# Redesigning an antibody Fv against the uS3 KH domain

The target was the KH type-2 domain of small ribosomal subunit protein uS3 from Encephalitozoon cuniculi.

Target sequence: LKEFFEKALVNEGFSTMELRMQETPIKIILKVAKPHEAIGEKKFRLRQFQHLAAQRLEVPDESVEIVVEKVH

Starting heavy (HC) and light (LC) chains, each numbered sequentially: VH: QVQLVQSGAEVKKPGASVKVSCKASGYTFTDRNINWMRQAPGQGLEWMGWILPDLGIAKYADKFQGRVTFTLDTSISTAYMELSRLRSDDTAVYYCARGAYGDDDRAYWGQGTLVTVSS VL: DVVMTQSPLSLPVTLGQPASISCRSSQSVLYSYGYNYLHWYLQKPGQSPQLLIYKGSNRASGVPDRFSGSGSGTDFTLKISRVEAEDVGVYYCMQFAQVPITFGQGTKLEIK

Predicted complex (target, then binder):
């Protein structure tokens, strides 16, 4: 999962991924240099990331929350 | 053919720990989550948590937080569940399972491991 | 947590007669793409649970067509059109829409 985001967000300056499995919903925190570009227009890219992560975790999309944070 | 084979029954004293193994075959071990459940005698099923084999990251049910640890040996396609500070009410059959996912997947459960905790 | 409530908890049935088991969830399990994240399991005496119905209404491979699942959202029903001796055991509904994964209390089906 981390390797996927690392490759997918290379142009957005991917730094780290944090997976908070104990939260409800499950949180995936992506720290990138360019959060706006990682989220995409109307959050389309963010929803795609949510769907792919949910499939890997074997849960519905709504059980996963992607949080994009800026790294300085 | 997908198969999950668990280690044999164990008898333990209160305060001890137990480690149950679950060997998977018939699929790529890192592709699917492994769930752990238990069933006390005459009781219903209780989910203990799961582990993501490719990341080695686990989620534990709140009831077991701090007492249970899930681990892996991916080189032999084996998952482990260790439960510490055993009490008599931990007597149960413990199961590993690969749940159904996708359109027509079957669920696969290990044969169960009886852990008896008695003084 | 999503609480799963089954009824009845004990179900004596005459061979050849129909049986029906209800499962209700405290929150909807109807999620992405219109799927209900609910399975039905049968645990025959001395065995591990086996999958009967996945995603609310789909029969698992090898399950006889006398078994059917229906319902959506919060209310689900498992039906057996003609109970056979091999159907004896405890039936569980399970939701996997939210963690923690939760099971109903079980319904023990017996031949009377």
């Amino acid at each position: 999962l981390k390797e996927f985001f690392e490759k997918a967000l290379v142009n957005e300056g991917f730094s780290t991924m944090e997976l908070r499995m104990q939260e409800t919903p499950i949180k995936i925190i992506l720290k990138v240099a360019k959060p706006h570009e990682a989220i995409g227009e109307k959050k389309f890219r963010l929803r795609q990331f949510q769907h792919l992560a949910a499939q890997r975790l074997e849960v519905p999309d709504e059980s996963v929350e992607i949080v994009v944070e800026k790294v300085h | 053919q997908v198969q999950l084979v668990q280690s044999g029954a164990e008898v333990k004293k209160p305060g001890a720990s137990v480690k149950v193994s679950c060997k998977a075959s018939g699929y790529t071990f890192t592709d699917r989550n492994i769930n752990w459940m238990r069933q006390a005698p005459g009781q219903g099923l209780e989910w203990m948590g799961w582990i993501l084999p490719d990341l080695g990251i686990a989620k534990y049910a709140d009831k077991f937080q701090g007492r249970v640890t899930f681990t892996l040996d991916t080189s032999i396609s084996t998952a482990y569940m260790e439960l510490s500070r055993l009490r008599s009410d931990d007597t149960a059959v413990y199961y590993c399972a690969r749940g159904a996912y996708g359109d027509d997947d079957r669920a696969y459960w290990g044969q169960g491991t009886l852990v008896t905790v008695s003084s | 947590d999503v609480v799963m409530t089954q009824s009845p908890l004990s179900l004596p049935v005459t061979l050849g007669q129909p049986a029906s088991i209800s499962c209700r969830s405290s929150q909807s399990v109807l999620y992405s793409y219109g799927y209900n994240y609910l399975h039905w399991y049968l645990q025959k005496p001395g065995q591990s649970p086996q999958l009967l119905i996945y995603k609310g209404s789909n029969r698992a491979s090898g399950v006889p067509d006398r078994f059917s699942g229906s319902g959506s959202g919060t209310d689900f029903t498992l039906k057996i059109s003609r109970v056979e001796a091999e159907d004896v055991g405890v039936y569980y509904c399970m939701q996997f829409a939210q963690v923690p994964i939760t099971f109903g209390q079980g319904t023990k089906l017996e031949i009377k």

All structures, and all verdicts on whether binding rose, fell or held steady, were computed rather than measured.

## The heavy-chain loops and their light-chain neighbours

Candidate 1 carried HC Ile57Val in CDR-H2. The starting design could not be placed reliably on the target, so the isoleucine's contacts were unknown. If this substitution was introduced, the prediction went, binding would probably weaken. The variant's placement was also uncertain, leaving no structural explanation, and the starting design remained the template.

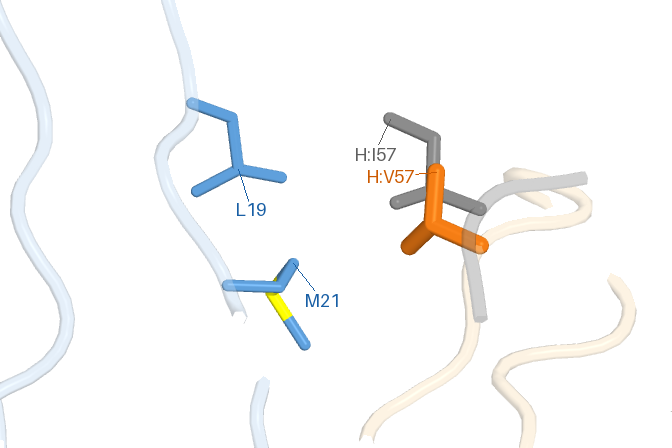
HC Ile57Val near target Leu19 and Met21, with the old side chain gray, the new one orange and target residues blue. Here and below, any dashes link polar atoms that lie close in one sampled model; the discussion ignores those that don't recur across predictions.

Candidate 2 combined HC Gly99Leu in CDR-H3 with LC Val29Leu and Tyr31Met in CDR-L1, again with no known prior contacts. Were the binder to take on all three, the expected result would be better binding, so this became the template. A defined complex now emerged: LC Met31 lay against target Pro60 and Glu62, HC Leu99 grazed target Glu58, and LC Leu29 made no consistent contact. The leucines may have helped shape their loops, but no substitution could be credited alone.

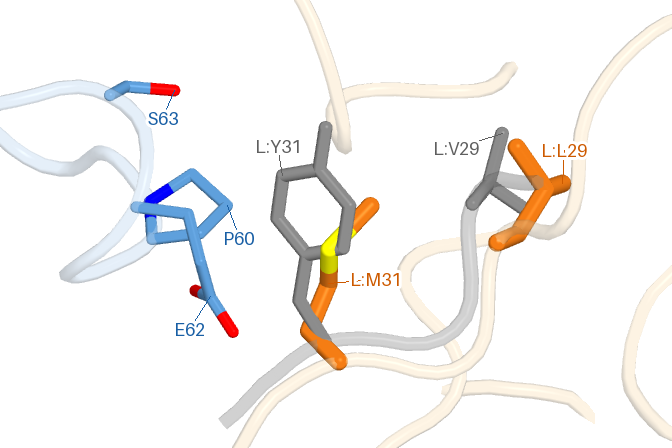
LC Tyr31Met and Val29Leu, with target Pro60, Glu62 and Ser63.

Candidate 3 brought together HC Ile57Val, HC Tyr101Phe and LC Val99Leu. The isoleucine had touched target Met21, and the CDR-L3 valine had just reached target Val59. The CDR-H3 tyrosine had rested on target Gln55, Glu58 and Val59, hydrogen-bonding to the Ala54 and Val59 backbone. The predicted consequence for complex formation was a gain, and all three were kept.

HC Phe101 retained the packing without the hydrogen bonds, HC Val57 reached target Leu19 as well as Met21, and LC Leu99 settled against target Val59. HC Lys59 gained a hydrogen bond to target Thr24, while HC Leu52 lost its packing. A better overall nonpolar fit may explain the gain.

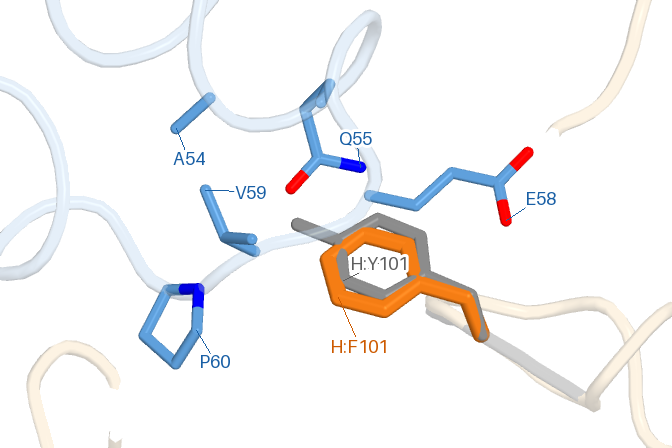
HC Tyr101Phe beside target Gln55, Glu58 and Val59.

## Around target Glu58 and Glu62

Candidate 4 introduced HC Asn33Tyr, LC Ser32Asn and LC Leu99Val. HC Asn33, in CDR-H1, had hydrogen-bonded to target Leu57 and Glu58, and LC Ser32 to target Glu62, while LC Leu99 had touched target Val59. If these went in, binding was predicted to weaken sharply, so the template stood. No reliable complex remained. Larger side chains may have disrupted the close polar contacts of HC Asn33 and LC Ser32.

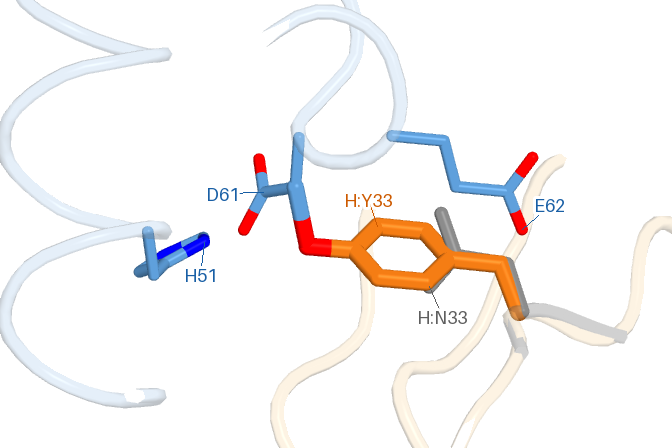
HC Asn33Tyr, with the old binder overlaid on the new pose and target His51, Asp61 and Glu62 drawn.

Candidate 5 made one substitution, LC Met31Arg, where methionine had leaned on target Glu62. Were the binder to adopt it, the computed result would be slightly better binding, and it joined the template. Arginine packed against the same glutamate. No salt bridge appeared, but a positive charge plausibly suited this acidic stretch.

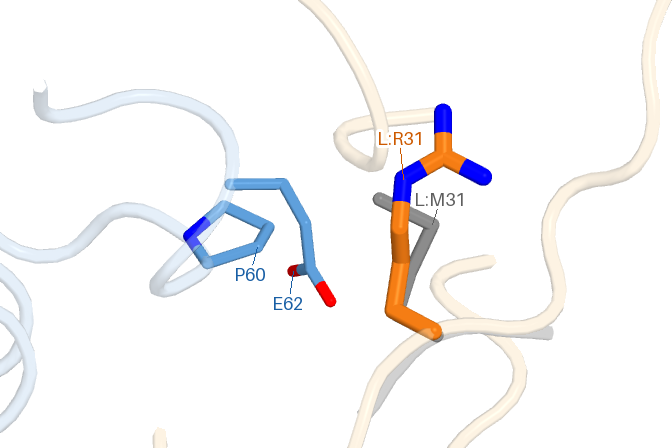
LC Met31Arg beside target Pro60 and Glu62.

Candidate 6 carried HC Phe101Tyr, LC Arg31Ala and LC Tyr33Asp. The phenylalanine had covered target Gln55, Glu58 and Val59, the arginine Glu62, and the tyrosine His51. The modelled consequence was a slight loss of binding, and none was kept. HC Tyr101 added hydrogen bonds to target Gln55 and nearby backbone, but LC Ala31 hardly reached target Glu62 and LC Asp33 had no stable partner. Lost CDR-L1 packing may have outweighed the new bonds.

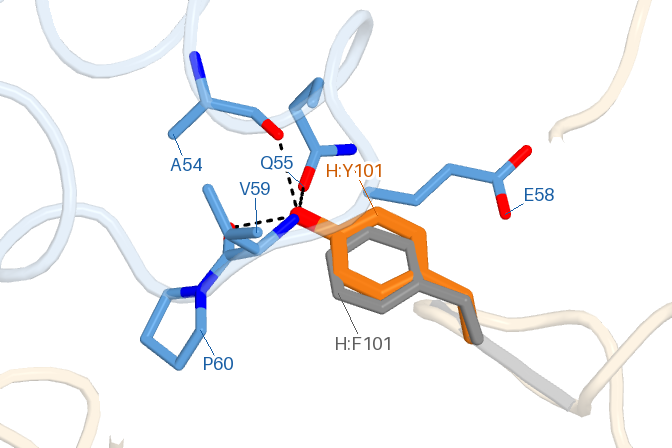
HC Phe101Tyr with target Ala54, Gln55, Glu58 and Val59.

## CDR-H2 and the target's Met21 loop

Candidate 7 paired HC Lys59Arg with LC Phe96Arg. The lysine had hydrogen-bonded to target Thr24 and the Met21 and Glu23 backbone, and lain against Met21 and Ile26. The CDR-L3 phenylalanine had only brushed target Pro60. If both were introduced, binding was expected to improve, and this became the template.

HC Arg59 preserved those hydrogen bonds and packed against target Met21 and Gln22, while LC Arg96 bonded to the backbone of target Glu58. HC Gln65 gained a bond to target Gln22, HC Leu52 regained Met21, and HC Trp50 shifted onto target Val59. Arginine's reach and multiple hydrogen-bond donors probably suited the exposed backbone of these target loops.

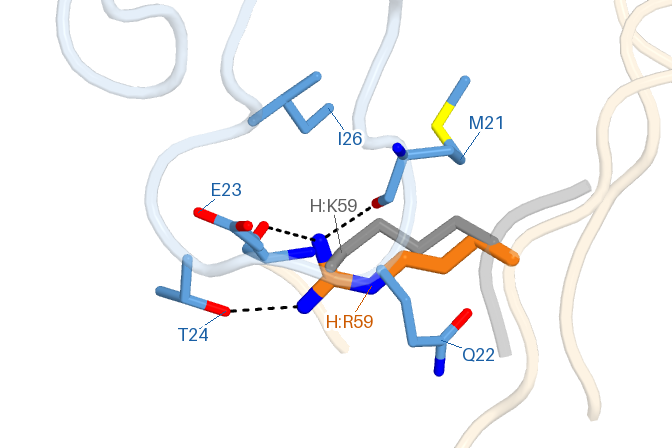
HC Lys59Arg with target Met21, Gln22, Glu23 and Thr24.

Candidate 8 combined HC Leu52Val, Arg59Lys and Phe101Tyr. The leucine had touched target Met21 and Leu57, the arginine had held the Met21 loop, and the phenylalanine had covered the Glu58 patch. Were the binder to accept these, predicted binding would fall, so they were dropped. HC Val52 only skimmed the target, and the hydrogen bond to target Thr24 vanished, as did those from HC Tyr60 and Gln65 to target Gln22. A looser hold around CDR-H2 seemed the likely cost.

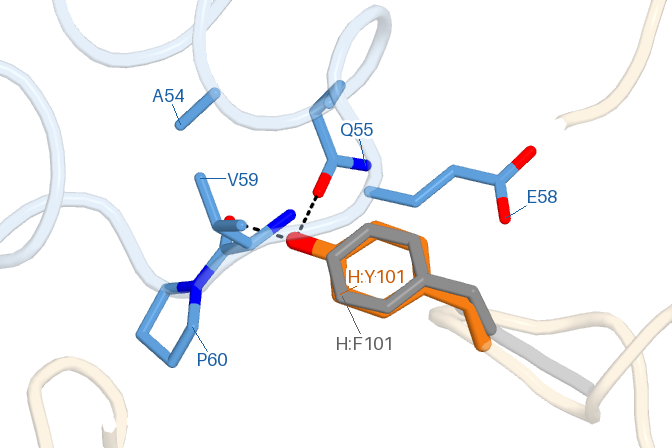
HC Phe101Tyr near target Gln55, Glu58 and Val59.

Candidate 9 carried HC Asn33Lys and Arg59Tyr, replacing residues that had hydrogen-bonded to target Leu57 and Glu58 and to the Met21 loop, respectively. The predicted consequence for complex formation was a large loss, and the template stayed. HC Lys33 still bonded to its partners, but HC Tyr59 kept only packing. Losing the loop's hydrogen bonds was a plausible cause, though the longer lysine could also have contributed.

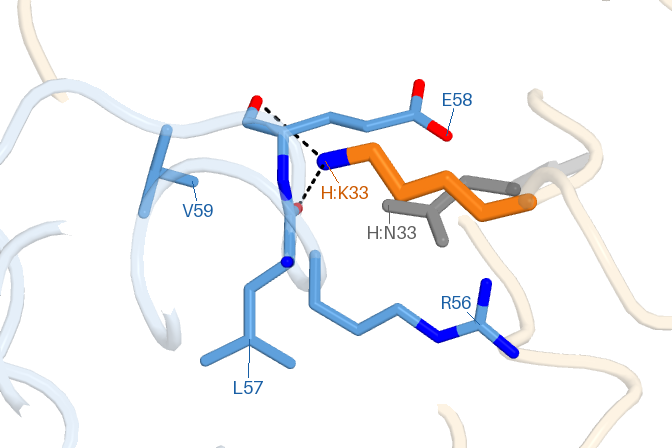
HC Asn33Lys with target Arg56, Leu57, Glu58 and Val59.

## The CDR-H3 ring

Candidate 10 tested HC Phe101His alone, at the ring lying on target Gln55, Glu58 and Val59. If histidine went in, binding was predicted to stay about the same, so phenylalanine remained. Histidine lost the Gln55 contact, perhaps offset by gains elsewhere, including a salt bridge from LC Arg96 to target Glu58.

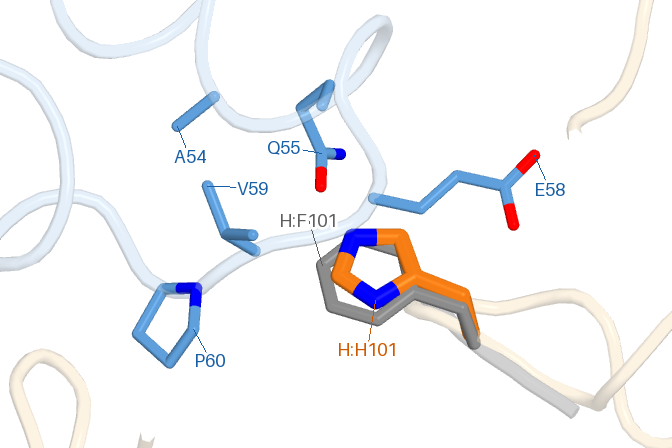
HC Phe101His beside target Gln55, Glu58 and Val59.

Candidate 11 isolated HC Phe101Tyr on the same patch. Were the binder to take it on, the expected result would be essentially unchanged binding, and it was not adopted. Tyrosine traded packing on target Gln55 for a bond to the Val59 backbone. This suggested that its companion substitutions had caused the losses in candidates 6 and 8.

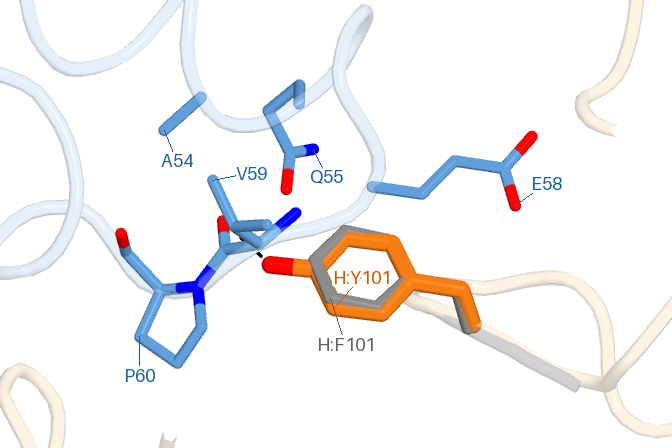
HC Phe101Tyr alongside target Gln55, Glu58 and Val59.

## CDR-L1 near target His51 and Asp61

Candidate 12 combined HC Arg59Lys, LC Arg31Met and LC Tyr33Asp. HC Arg59 had held the target's Met21 loop, LC Arg31 had touched target Pro60 and Glu62, and LC Tyr33 had rested on target His51 while hydrogen-bonding to Asp61. The computed consequence was weaker binding, leaving the template unchanged. LC Met31 preserved the packing, but LC Asp33 disengaged and HC Lys59 lacked the bond to target Thr24. Either loss could have mattered.

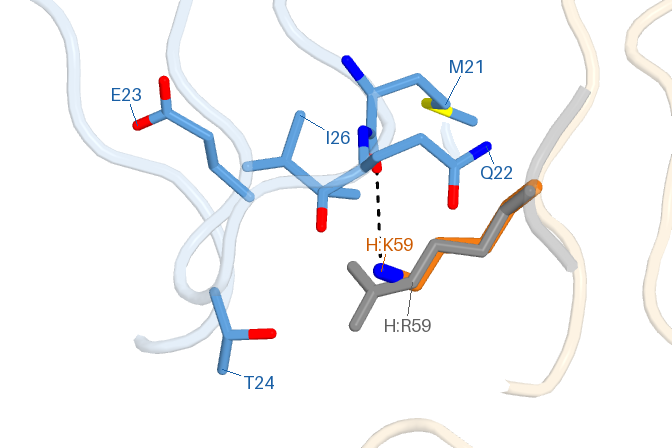
HC Arg59Lys with target Met21, Gln22, Glu23 and Thr24.

Candidate 13 introduced HC Ala58Tyr, HC Phe101Tyr and LC Tyr33Glu. The alanine had grazed target Met21 and Gln22, the phenylalanine had covered the Glu58 patch, and the tyrosine had engaged His51 and Asp61. If these were made, binding was predicted to weaken, so none was retained. LC Glu33 sat close to target Asp61 and Glu62, suggesting charge repulsion. The HC Tyr58 backbone bonded to target Gln22, but HC Tyr60 and Gln65 let go of it.

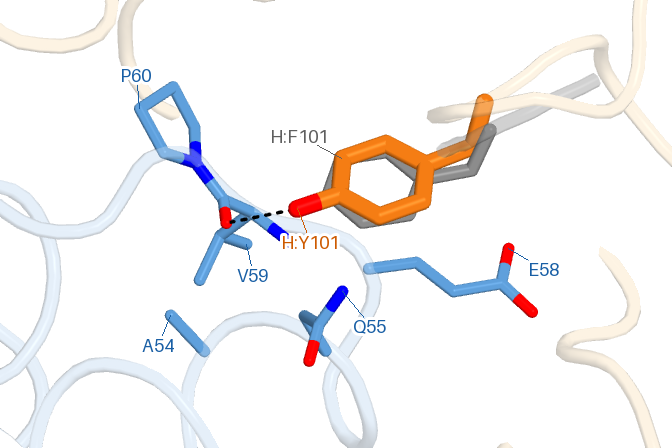
HC Phe101Tyr shown with target Gln55, Glu58 and Val59.

Candidate 14 carried HC Phe101His, LC Arg31Lys and LC Tyr33Trp. The old residues had respectively contacted the target's Glu58 patch, Pro60 and Glu62, and His51 and Asp61. Were the binder to take on this set, modelled binding would decline, and it was set aside. HC His101 lost target Gln55, but LC Lys31 and Trp33 kept their predecessors' partners. The contacts did not clearly explain the decline.

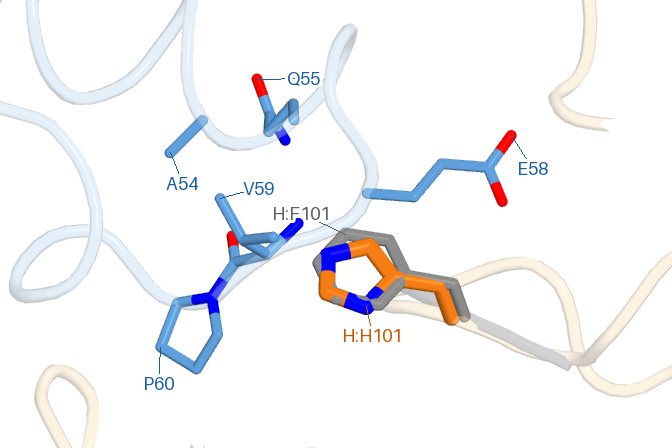
HC Phe101His near target Gln55, Glu58 and Val59.

## The whole interface

Candidate 7 was the best overall, with far better predicted binding than the start. It carried HC Ile57Val, Lys59Arg, Gly99Leu and Tyr101Phe, plus LC Val29Leu, Tyr31Arg, Phe96Arg and Val99Leu.

Final sequences: VH: QVQLVQSGAEVKKPGASVKVSCKASGYTFTDRNINWMRQAPGQGLEWMGWILPDLGVARYADKFQGRVTFTLDTSISTAYMELSRLRSDDTAVYYCARLAFGDDDRAYWGQGTLVTVSS VL: DVVMTQSPLSLPVTLGQPASISCRSSQSLLRSYGYNYLHWYLQKPGQSPQLLIYKGSNRASGVPDRFSGSGSGTDFTLKISRVEAEDVGVYYCMQRAQLPITFGQGTKLEIK

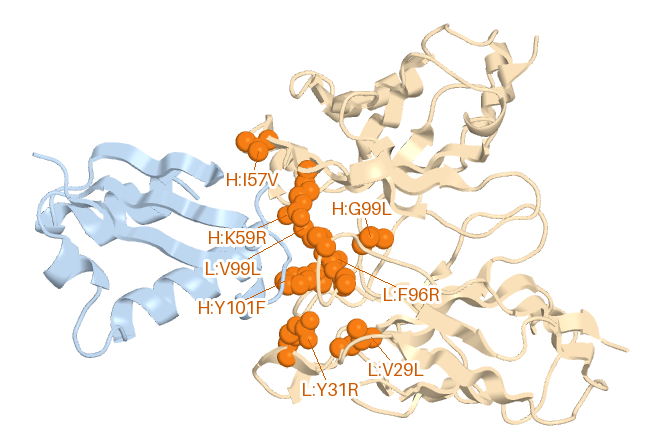
The final complex, with the target pale blue, the binder pale orange and side chains that differ from the start as orange spheres.

The predictions favored hydrogen bonds to the target's backbone from HC Asn33, HC Arg59 and LC Arg96, supported by nonpolar HC Leu52 and Val57 around target Met21. HC position 101 accepted phenylalanine, tyrosine or histidine about equally. In CDR-L1, the favored arrangement was a positive Arg31 and a small, polar Ser32 beside target Glu62, with Tyr33 spanning target His51 and Asp61.

The changes to avoid were seen only in combinations, so each remained an inference: enlarging HC Asn33, shortening HC Leu52, replacing HC Arg59, or putting an acidic side chain at LC position 33.